Biochemist: The target is the SLAP domain-containing protein from Lederbergia citrea: MEKYRIHYHPMWEKTLSESQKSTYEELVQTVKPEDNQLTVKVVYGTYKRNGGFVITVFLNNGFKHAITVEKARVSVLDRDGKIIASDNFEPYLYINARSFQPWSFVFSKESVLQNNAELDSLQVTIEIK

The starting minibinder is: NNGPLTPLQEPNARMARIMARHVKQFEAEVDELLSKGGENAEETRERLLHEAKGAADMAEDAIGATASFANLKAAFSDLKRRAKKLLKRLRS

This is the structural model for those sequences.
Amino acid sequence: MEKYRIHYHPMWEKTLSESQKSTYEELVQTVKPEDNQLTVKVVYGTYKRNGGFVITVFLNNGFKHAITVEKARVSVLDRDGKIIASDNFEPYLYINARSFQPWSFVFSKESVLQNNAELDSLQVTIEIK
Amino acid sequence: NNGPLTPLQEPNARMARIMARHVKQFEAEVDELLSKGGENAEETRERLLHEAKGAADMAEDAIGATASFANLKAAFSDLKRRAKKLLKRLRS
């Protein structure tokens, strides 16, 4: 089975340390690629001090061609499937064919619907627009 | 089984182990740098500063993400503390 490669957004490439990249590369080795679709796997999520929320994910491009995610609705769900945070994003992400890309979606306080959710069973949905 | 050890919990435990290996290596490299210096000491110091900052930032995020799991929260808190200590040692 051929492994997907990990690919970083240019700003992440410039700012991540080598051990941060190594950590993502080791974590992604346990993520099963899913062909012919875009999928999302949660790495972790946490509240910000200002009441916002951040969710870090692997975006998995299972297509045989690069895609660009221009606009997406992203929702973070708790273990019961209820929304913790949801918003529309315009990340304009270029994701190489058959590759993983780590990314963080940052929700402002106004987009957070639960302030004290359990963070141990987070799910993320992404609707490409 | 999405019970007590959900898929999200297992990756965080793996992340803590990976980060602990890195921080231990940085501690050894800082010890050697500060005791011996060596060739390219300034480049090594700048690299280790960047690594320690990255470790502290990643540990900080993980502390919040694992707040409901005392053992994981403690592990990431320890990693953050160790990374920040490295930053102080490198800047002094």
């Amino acid at each position: 089975m051929e492994k997907y490669r990990i690919h970083y957004h240019p700003m992440w490439e410039k700012t991540l340390s080598e051990s941060q990249k190594s950590t993502y590369e080791e974590l992604v080795q346990t993520v099963k690629p899913e062909d012919n679709q875009l999928t999302v796997k949660v790495v972790y999520g946490t509240y910000k001090r200002n009441g916002g929320f951040v969710i870090t994910v692997f975006l998995n491009n299972g297509f045989k061609h690069a895609i660009t995610v221009e606009k997406a609705r992203v929702s973070v769900l708790d273990r019961d499937g209820k929304i913790i945070a949801s918003d529309n994003f315009e990340p304009y992400l270029y994701i190489n064919a058959r590759s993983f890309q780590p990314w963080s979606f940052v929700f402002s306080k106004e987009s957070v619907l639960q302030n004290n959710a359990e963070l141990d069973s987070l799910q993320v949905t992404i609707e490409i627009k | 089984n999405n019970g007590p050890l959900t898929p999200l919990q297992e990756p965080n435990a793996r992340m803590a182990r990976i980060m602990a290996r890195h921080v231990k290596q940085f501690e050894a490299e800082v010890d050697e740098l500060l005791s011996k210096g060596g060739e390219n000491a300034e480049e090594t110091r700048e690299r280790l500063l960047h690594e320690a900052k990255g470790a502290a930032d990643m540990a900080e995020d993980a502390i919040g993400a694992t707040a409901s799991f005392a053992n994981l929260k403690a592990a990431f808190s320890d990693l953050k503390r160790r990374a920040k200590k490295l930053l102080k040692r490198l800047r002094s």

Structural biologist: The structures and binding effects here, however plausible, are computed rather than measured.

Biochemist: The first mutant has tyrosine in place of the binder's His22, phenylalanine in place of His50 and histidine in place of Asp61. Is that bad news for binding?

Structural biologist: Yes, predicted binding suffers badly. In the starting design, our reference, His22 on helix 1 touches target Ser19. On helix 2, His50 hydrogen-bonds to the target's Thr15 backbone and Asp61 to its Tyr44. The mutant has no reliable pose, so blame can't be assigned.

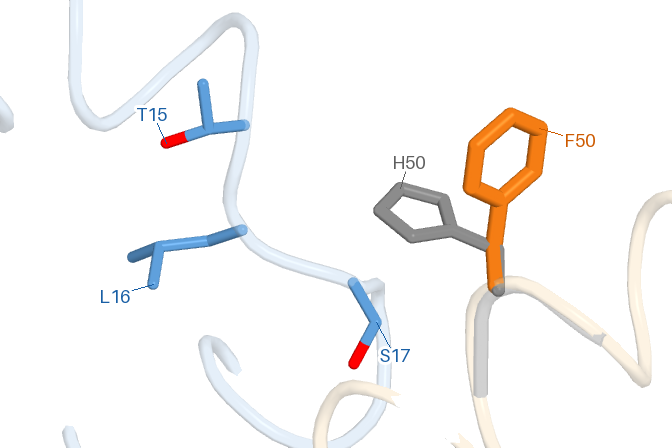
Phenylalanine (new, orange) in place of His50 (old, gray), overlaid on the reference pose beside target Thr15, Leu16 and Ser17 (blue). The close-ups each come from a single predicted structure, whose polar contacts are dashed; the text goes by what most predictions agree on, which may be fewer bonds.

Biochemist: Would you keep or drop methionine in place of Leu8 with glutamine in place of Ala65?

Structural biologist: Drop it; modelled binding falls. Leu8, on helix 1, nestles among target Val42, Asp120, Ser121 and Leu122, whereas methionine retains only Asp120. Gln65, on helix 2, still touches target Tyr44 and adds a hydrogen bond to the Gly45 backbone. The lost packing may outweigh that gain.

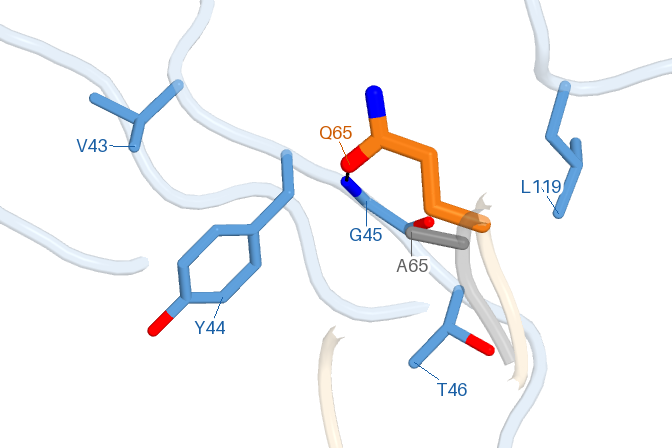
Glutamine in place of Ala65, near target Tyr44 and Gly45.

Biochemist: With lysine in place of Glu51 and phenylalanine in place of Gly54, is binding tightened or loosened?

Structural biologist: Greatly loosened, by the prediction. On helix 2, Glu51 hydrogen-bonds to target Ser17, Ser19 and nearby backbone, while Gly54's backbone bonds to target Gln20. Reversing the charge or crowding that close approach could explain why no convincing pose emerges.

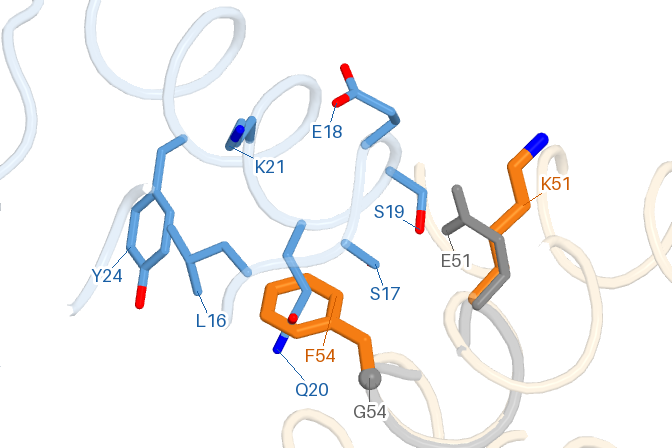
Lysine in place of Glu51 and phenylalanine in place of Gly54, overlaid on the reference pose near target Ser17 through Gln20.

Biochemist: Would histidine in place of Phe69 count as affinity maturation?

Structural biologist: Yes, computed affinity improves, and this becomes the reference. Phe69, in a binder loop, lies against target Asp120, while histidine has no persistent contact. The contacts don't explain the gain, though a polar ring may suit that acidic neighbourhood better.

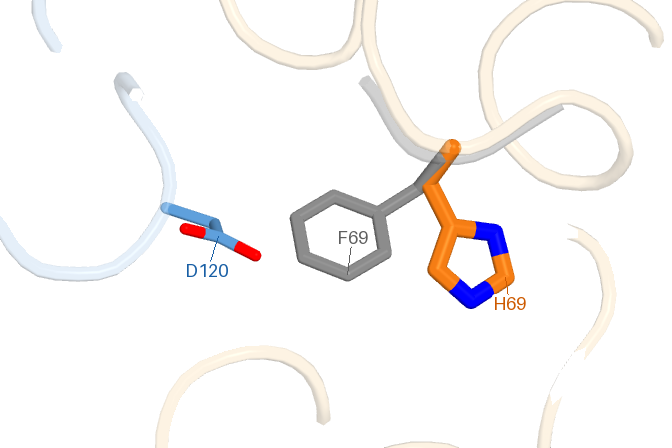
Histidine in place of Phe69, near target Asp120.

Biochemist: If I introduce serine in place of His22, does binding go down?

Structural biologist: Yes, it is predicted to drop sharply. Histidine rests against target Ser19, which the shorter serine hardly reaches. Since this edit comes alone, the ring's reach seems to matter.

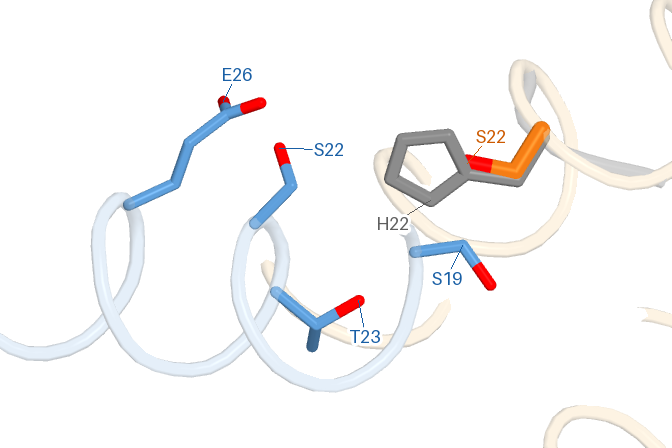
Serine in place of His22, near target Ser19 and Thr23.

Biochemist: Is that same edit worth pursuing together with leucine in place of His50 and histidine in place of Met58?

Structural biologist: No, it is expected to bind far worse, and has no dependable pose. Leucine cannot form His50's side-chain hydrogen bond, and histidine may fit poorly where helix 2's flexible Met58 meets target Gln20, Thr23 and Tyr24. But Ser22 alone could account for the decline.

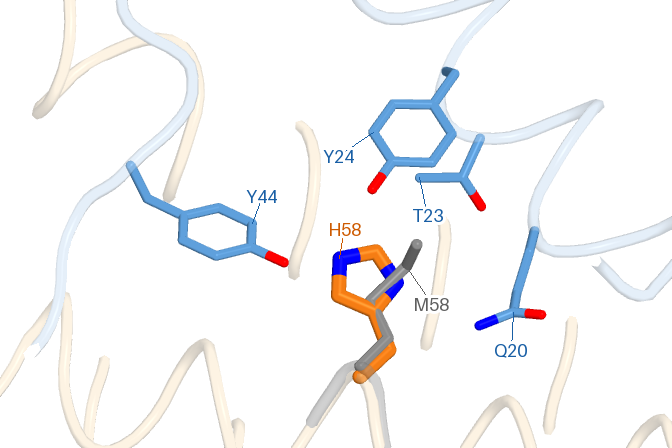
Histidine in place of Met58, overlaid on the reference pose near target Gln20, Thr23 and Tyr24.

Biochemist: Is isoleucine in place of Arg21, glycine in place of Met58 and leucine in place of Gly64 bad news?

Structural biologist: Yes, modelled binding suffers heavily, and the pose is unresolved. Isoleucine cannot make helix 1's salt bridge from Arg21 to target Glu26, and glycine removes Met58's packing surface. Leucine adds bulk where helix 2 skims target Thr46 and Leu119. Any of these might contribute.

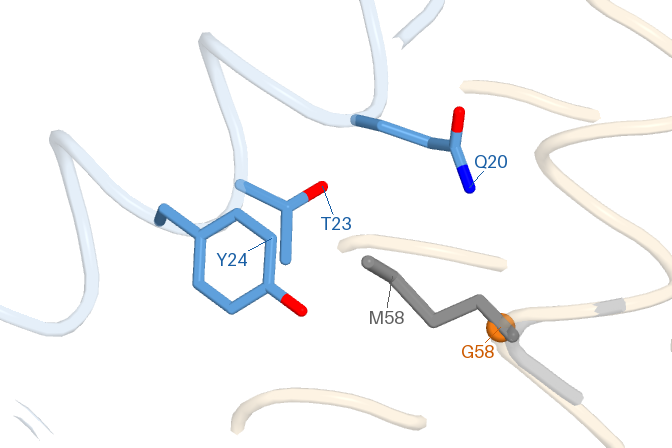
Glycine in place of Met58, overlaid on the reference pose near target Gln20, Thr23 and Tyr24.

Biochemist: Keep or drop tryptophan in place of Asn12 with histidine in place of Arg14, both on helix 1?

Structural biologist: Drop it; predicted binding is much weaker. Asn12 only grazes target Val43, and tryptophan gains contact with Tyr44. However, Arg14 hydrogen-bonds to the target's Glu26 backbone, which histidine merely brushes. Lost reach or awkward bulk could be responsible.

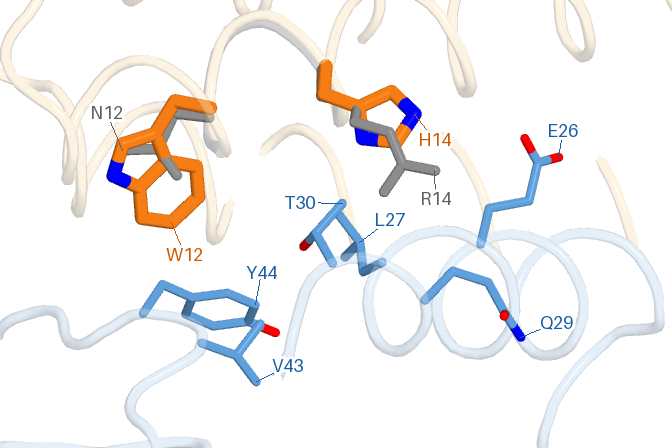
Tryptophan in place of Asn12 and histidine in place of Arg14, near target Glu26, Thr30, Val43 and Tyr44.

Biochemist: Does glutamate in place of Lys53 with arginine in place of Ala67 tighten or loosen binding?

Structural biologist: It tightens it in the model, and both edits join the reference. Position 53, on helix 2, makes no lasting contact either way. Nor does the loop residue Ala67, but arginine lies against target Tyr47 and Leu119 and hydrogen-bonds to Asn116 and the Ala117 backbone. Its long stem and polar tip plausibly help, though neither edit is isolated.

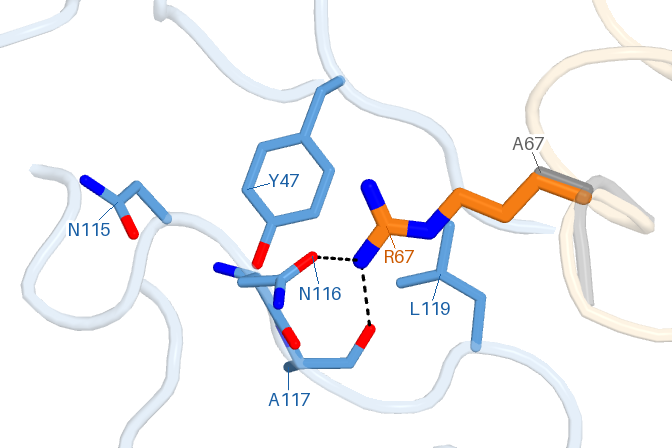
Arginine in place of Ala67, near target Tyr47, Asn116, Ala117 and Leu119.

Biochemist: Would isoleucine in place of Met15 and methionine in place of Glu51 mature affinity?

Structural biologist: No, computed affinity erodes severely, with no trustworthy pose. Met15, on helix 1, touches target Leu27 and Tyr44, and branched isoleucine may fit differently. Methionine lacks Glu51's carboxylate, probably forfeiting the hydrogen bonds around target Ser17 and Ser19.

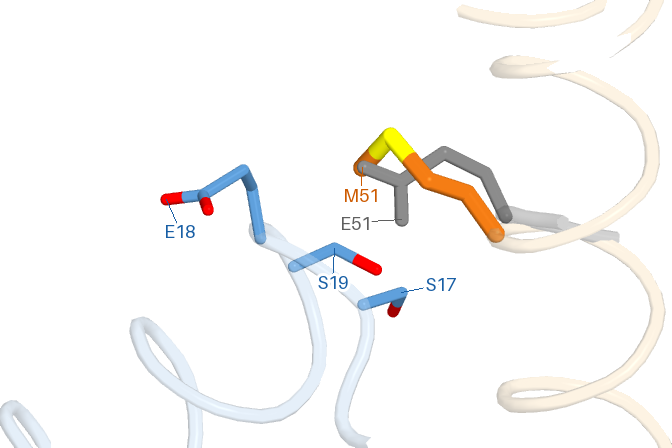
Methionine in place of Glu51, overlaid on the reference pose near target Ser17, Glu18 and Ser19.

Biochemist: With glutamine in place of Asn12, tyrosine in place of Phe26 and methionine in place of Ala62, does binding go down?

Structural biologist: No, it is predicted to rise, and all these edits enter the reference. The longer Gln12 hydrogen-bonds to the target's Val43 backbone, which asparagine only skirted. Tyr26, on helix 1, keeps phenylalanine's contact with target Ser19 and adds a hydrogen bond. Met62, on helix 2, reaches target Tyr44 where alanine could not, while Met15 shifts from Tyr44 to Thr23. The credit can't be divided.

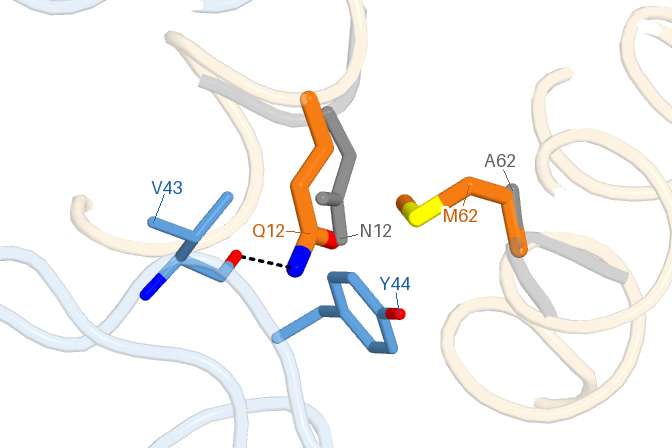
Glutamine in place of Asn12 and methionine in place of Ala62, near target Val43 and Tyr44.

Biochemist: Is arginine in place of Leu8 with glutamate in place of Arg67 worth pursuing?

Structural biologist: No, it is expected to bind worse. Arg8 still touches target Val42 and Asp120 and bonds to the Leu122 backbone, but packs less extensively than leucine. Glu67 gives up arginine's hold on target Tyr47 and Asn116. The binder's Thr6 and Gln12 also lose their hydrogen bonds.

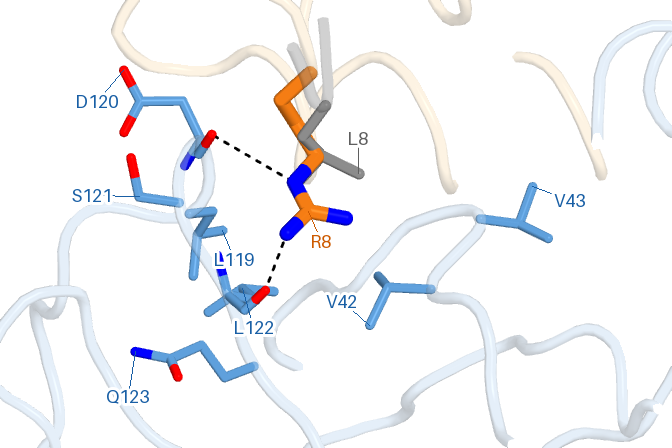
Arginine in place of Leu8, near target Val42, Asp120 and Leu122.

Biochemist: Is glycine in place of Leu8 with threonine in place of Ala65 bad news?

Structural biologist: Yes, modelled binding suffers. Glycine vacates leucine's niche, scarcely touching target Asp120, and the binder's Thr6 and Gln12 again lose their bonds. Thr65 trades packing against target Tyr44 for a hydrogen bond to the Gly45 backbone, apparently too little compensation.

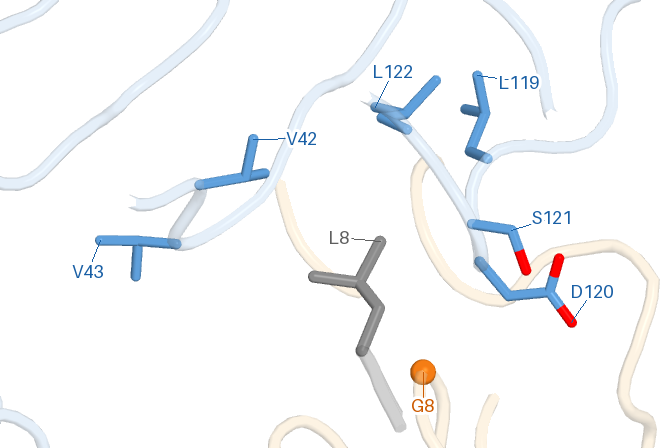
Glycine in place of Leu8, near target Val42, Asp120 and Leu122.

Biochemist: Keep or drop aspartate in place of Glu60, tryptophan in place of Asp61 and methionine in place of Ala65?

Structural biologist: Drop it; predicted binding falls steeply, and no pose is convincing. Shortening Glu60, on helix 2, may strain its salt bridge with target Arg49. The other edits put large side chains where Asp61 and Ala65 already meet target Tyr44, so crowding is plausible.

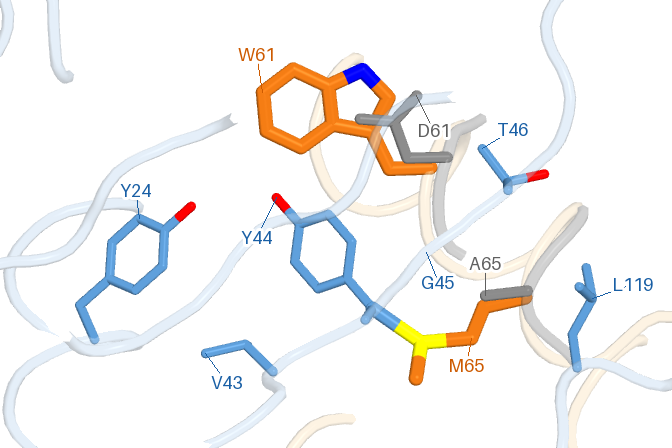
Tryptophan in place of Asp61 and methionine in place of Ala65, near target Tyr44, Gly45 and Thr46.

Biochemist: Is binding tightened or loosened by lysine in place of Leu8, isoleucine in place of His50 and serine in place of Glu51?

Structural biologist: Much loosened, going by the model. Of leucine's target partners, Lys8 retains only Ser121. Ile50 still touches target Ser17 but loses the bond to Thr15, and Ser51 seems too short for glutamate's hydrogen bonds. Both ends of the interface lose contacts.

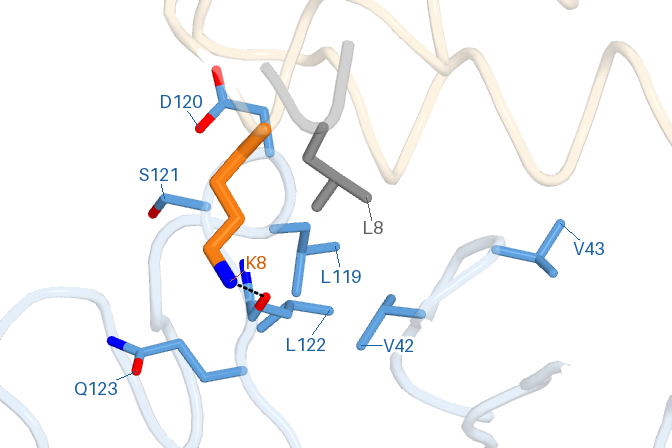
Lysine in place of Leu8, near target Val42, Asp120, Ser121 and Leu122.

Biochemist: Would alanine in place of Leu8, threonine in place of Asp61 and glycine in place of Ala65 mature affinity?

Structural biologist: No, computed affinity erodes greatly. Ala8 only brushes target Asp120 and Ser121. Thr61 touches target Tyr44 without aspartate's hydrogen bond, and Gly65 swaps Tyr44 packing for a backbone bond to Thr46. Trimming these side chains probably leaves the interface underfilled.

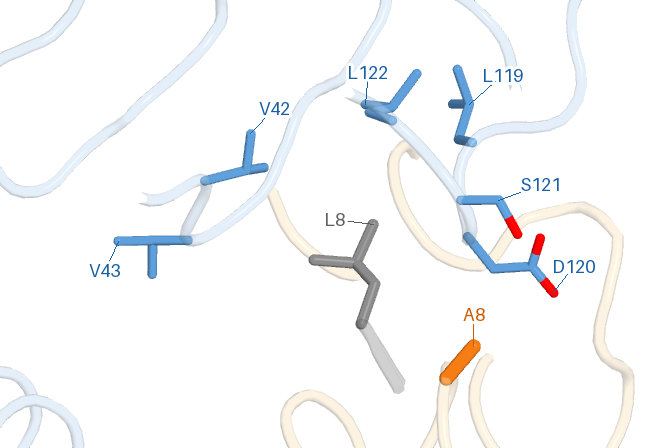
Alanine in place of Leu8, near target Val42, Asp120 and Ser121.

Biochemist: If I introduce valine in place of Met15 and histidine in place of Ala65, does binding go down?

Structural biologist: Yes, the predicted drop is large. Valine keeps methionine's contacts with target Thr23 and Leu27, and His65 adds target Gly45 and Leu119 to Tyr44. Yet the binder's Thr6 loses target Asp120, and Leu8 loses Val42. Perhaps the larger ring displaces its neighbours.

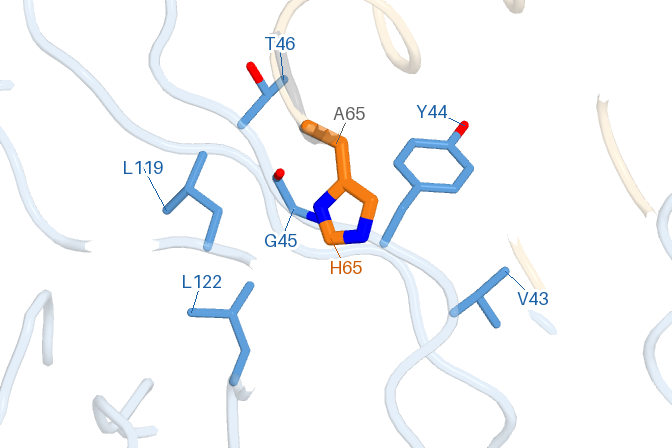
Histidine in place of Ala65, near target Tyr44, Gly45 and Leu119.

Biochemist: Which design comes out best?

Structural biologist: The reference carrying Gln12, Tyr26, Glu53, Met62, Arg67 and His69. It has a confident modelled interface and is predicted to bind far better than the start: NNGPLTPLQEPQARMARIMARHVKQYEAEVDELLSKGGENAEETRERLLHEAEGAADMAEDMIGATRSHANLKAAFSDLKRRAKKLLKRLRS

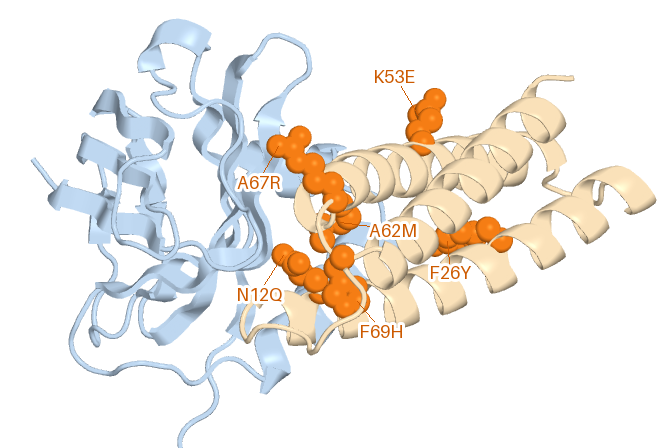
The final complex, with the target pale blue, the binder pale orange and side chains that differ from the start as orange spheres.

Biochemist: So what does this target want from a binder?

Structural biologist: The predictions favor polar partners around target Thr15 to Ser19: the binder's His22, Tyr26, His50 and Glu51. They favor hydrophobic Leu8 beside target Val42 and Leu122, Met15 and Met58 against the target helix, and Asp61, Met62 and a small Ala65 around target Tyr44. At the edges, they favor long side chains, with binder Gln12 reaching target Val43, Arg21 reaching Glu26 and Arg67 reaching Tyr47 and Asn116, plus histidine over phenylalanine at 69.

They argue against shrinking His22 to serine and, less directly because those edits came in groups, against replacing Leu8, removing Glu51's carboxylate or adding bulk at binder positions 54, 61 and 65.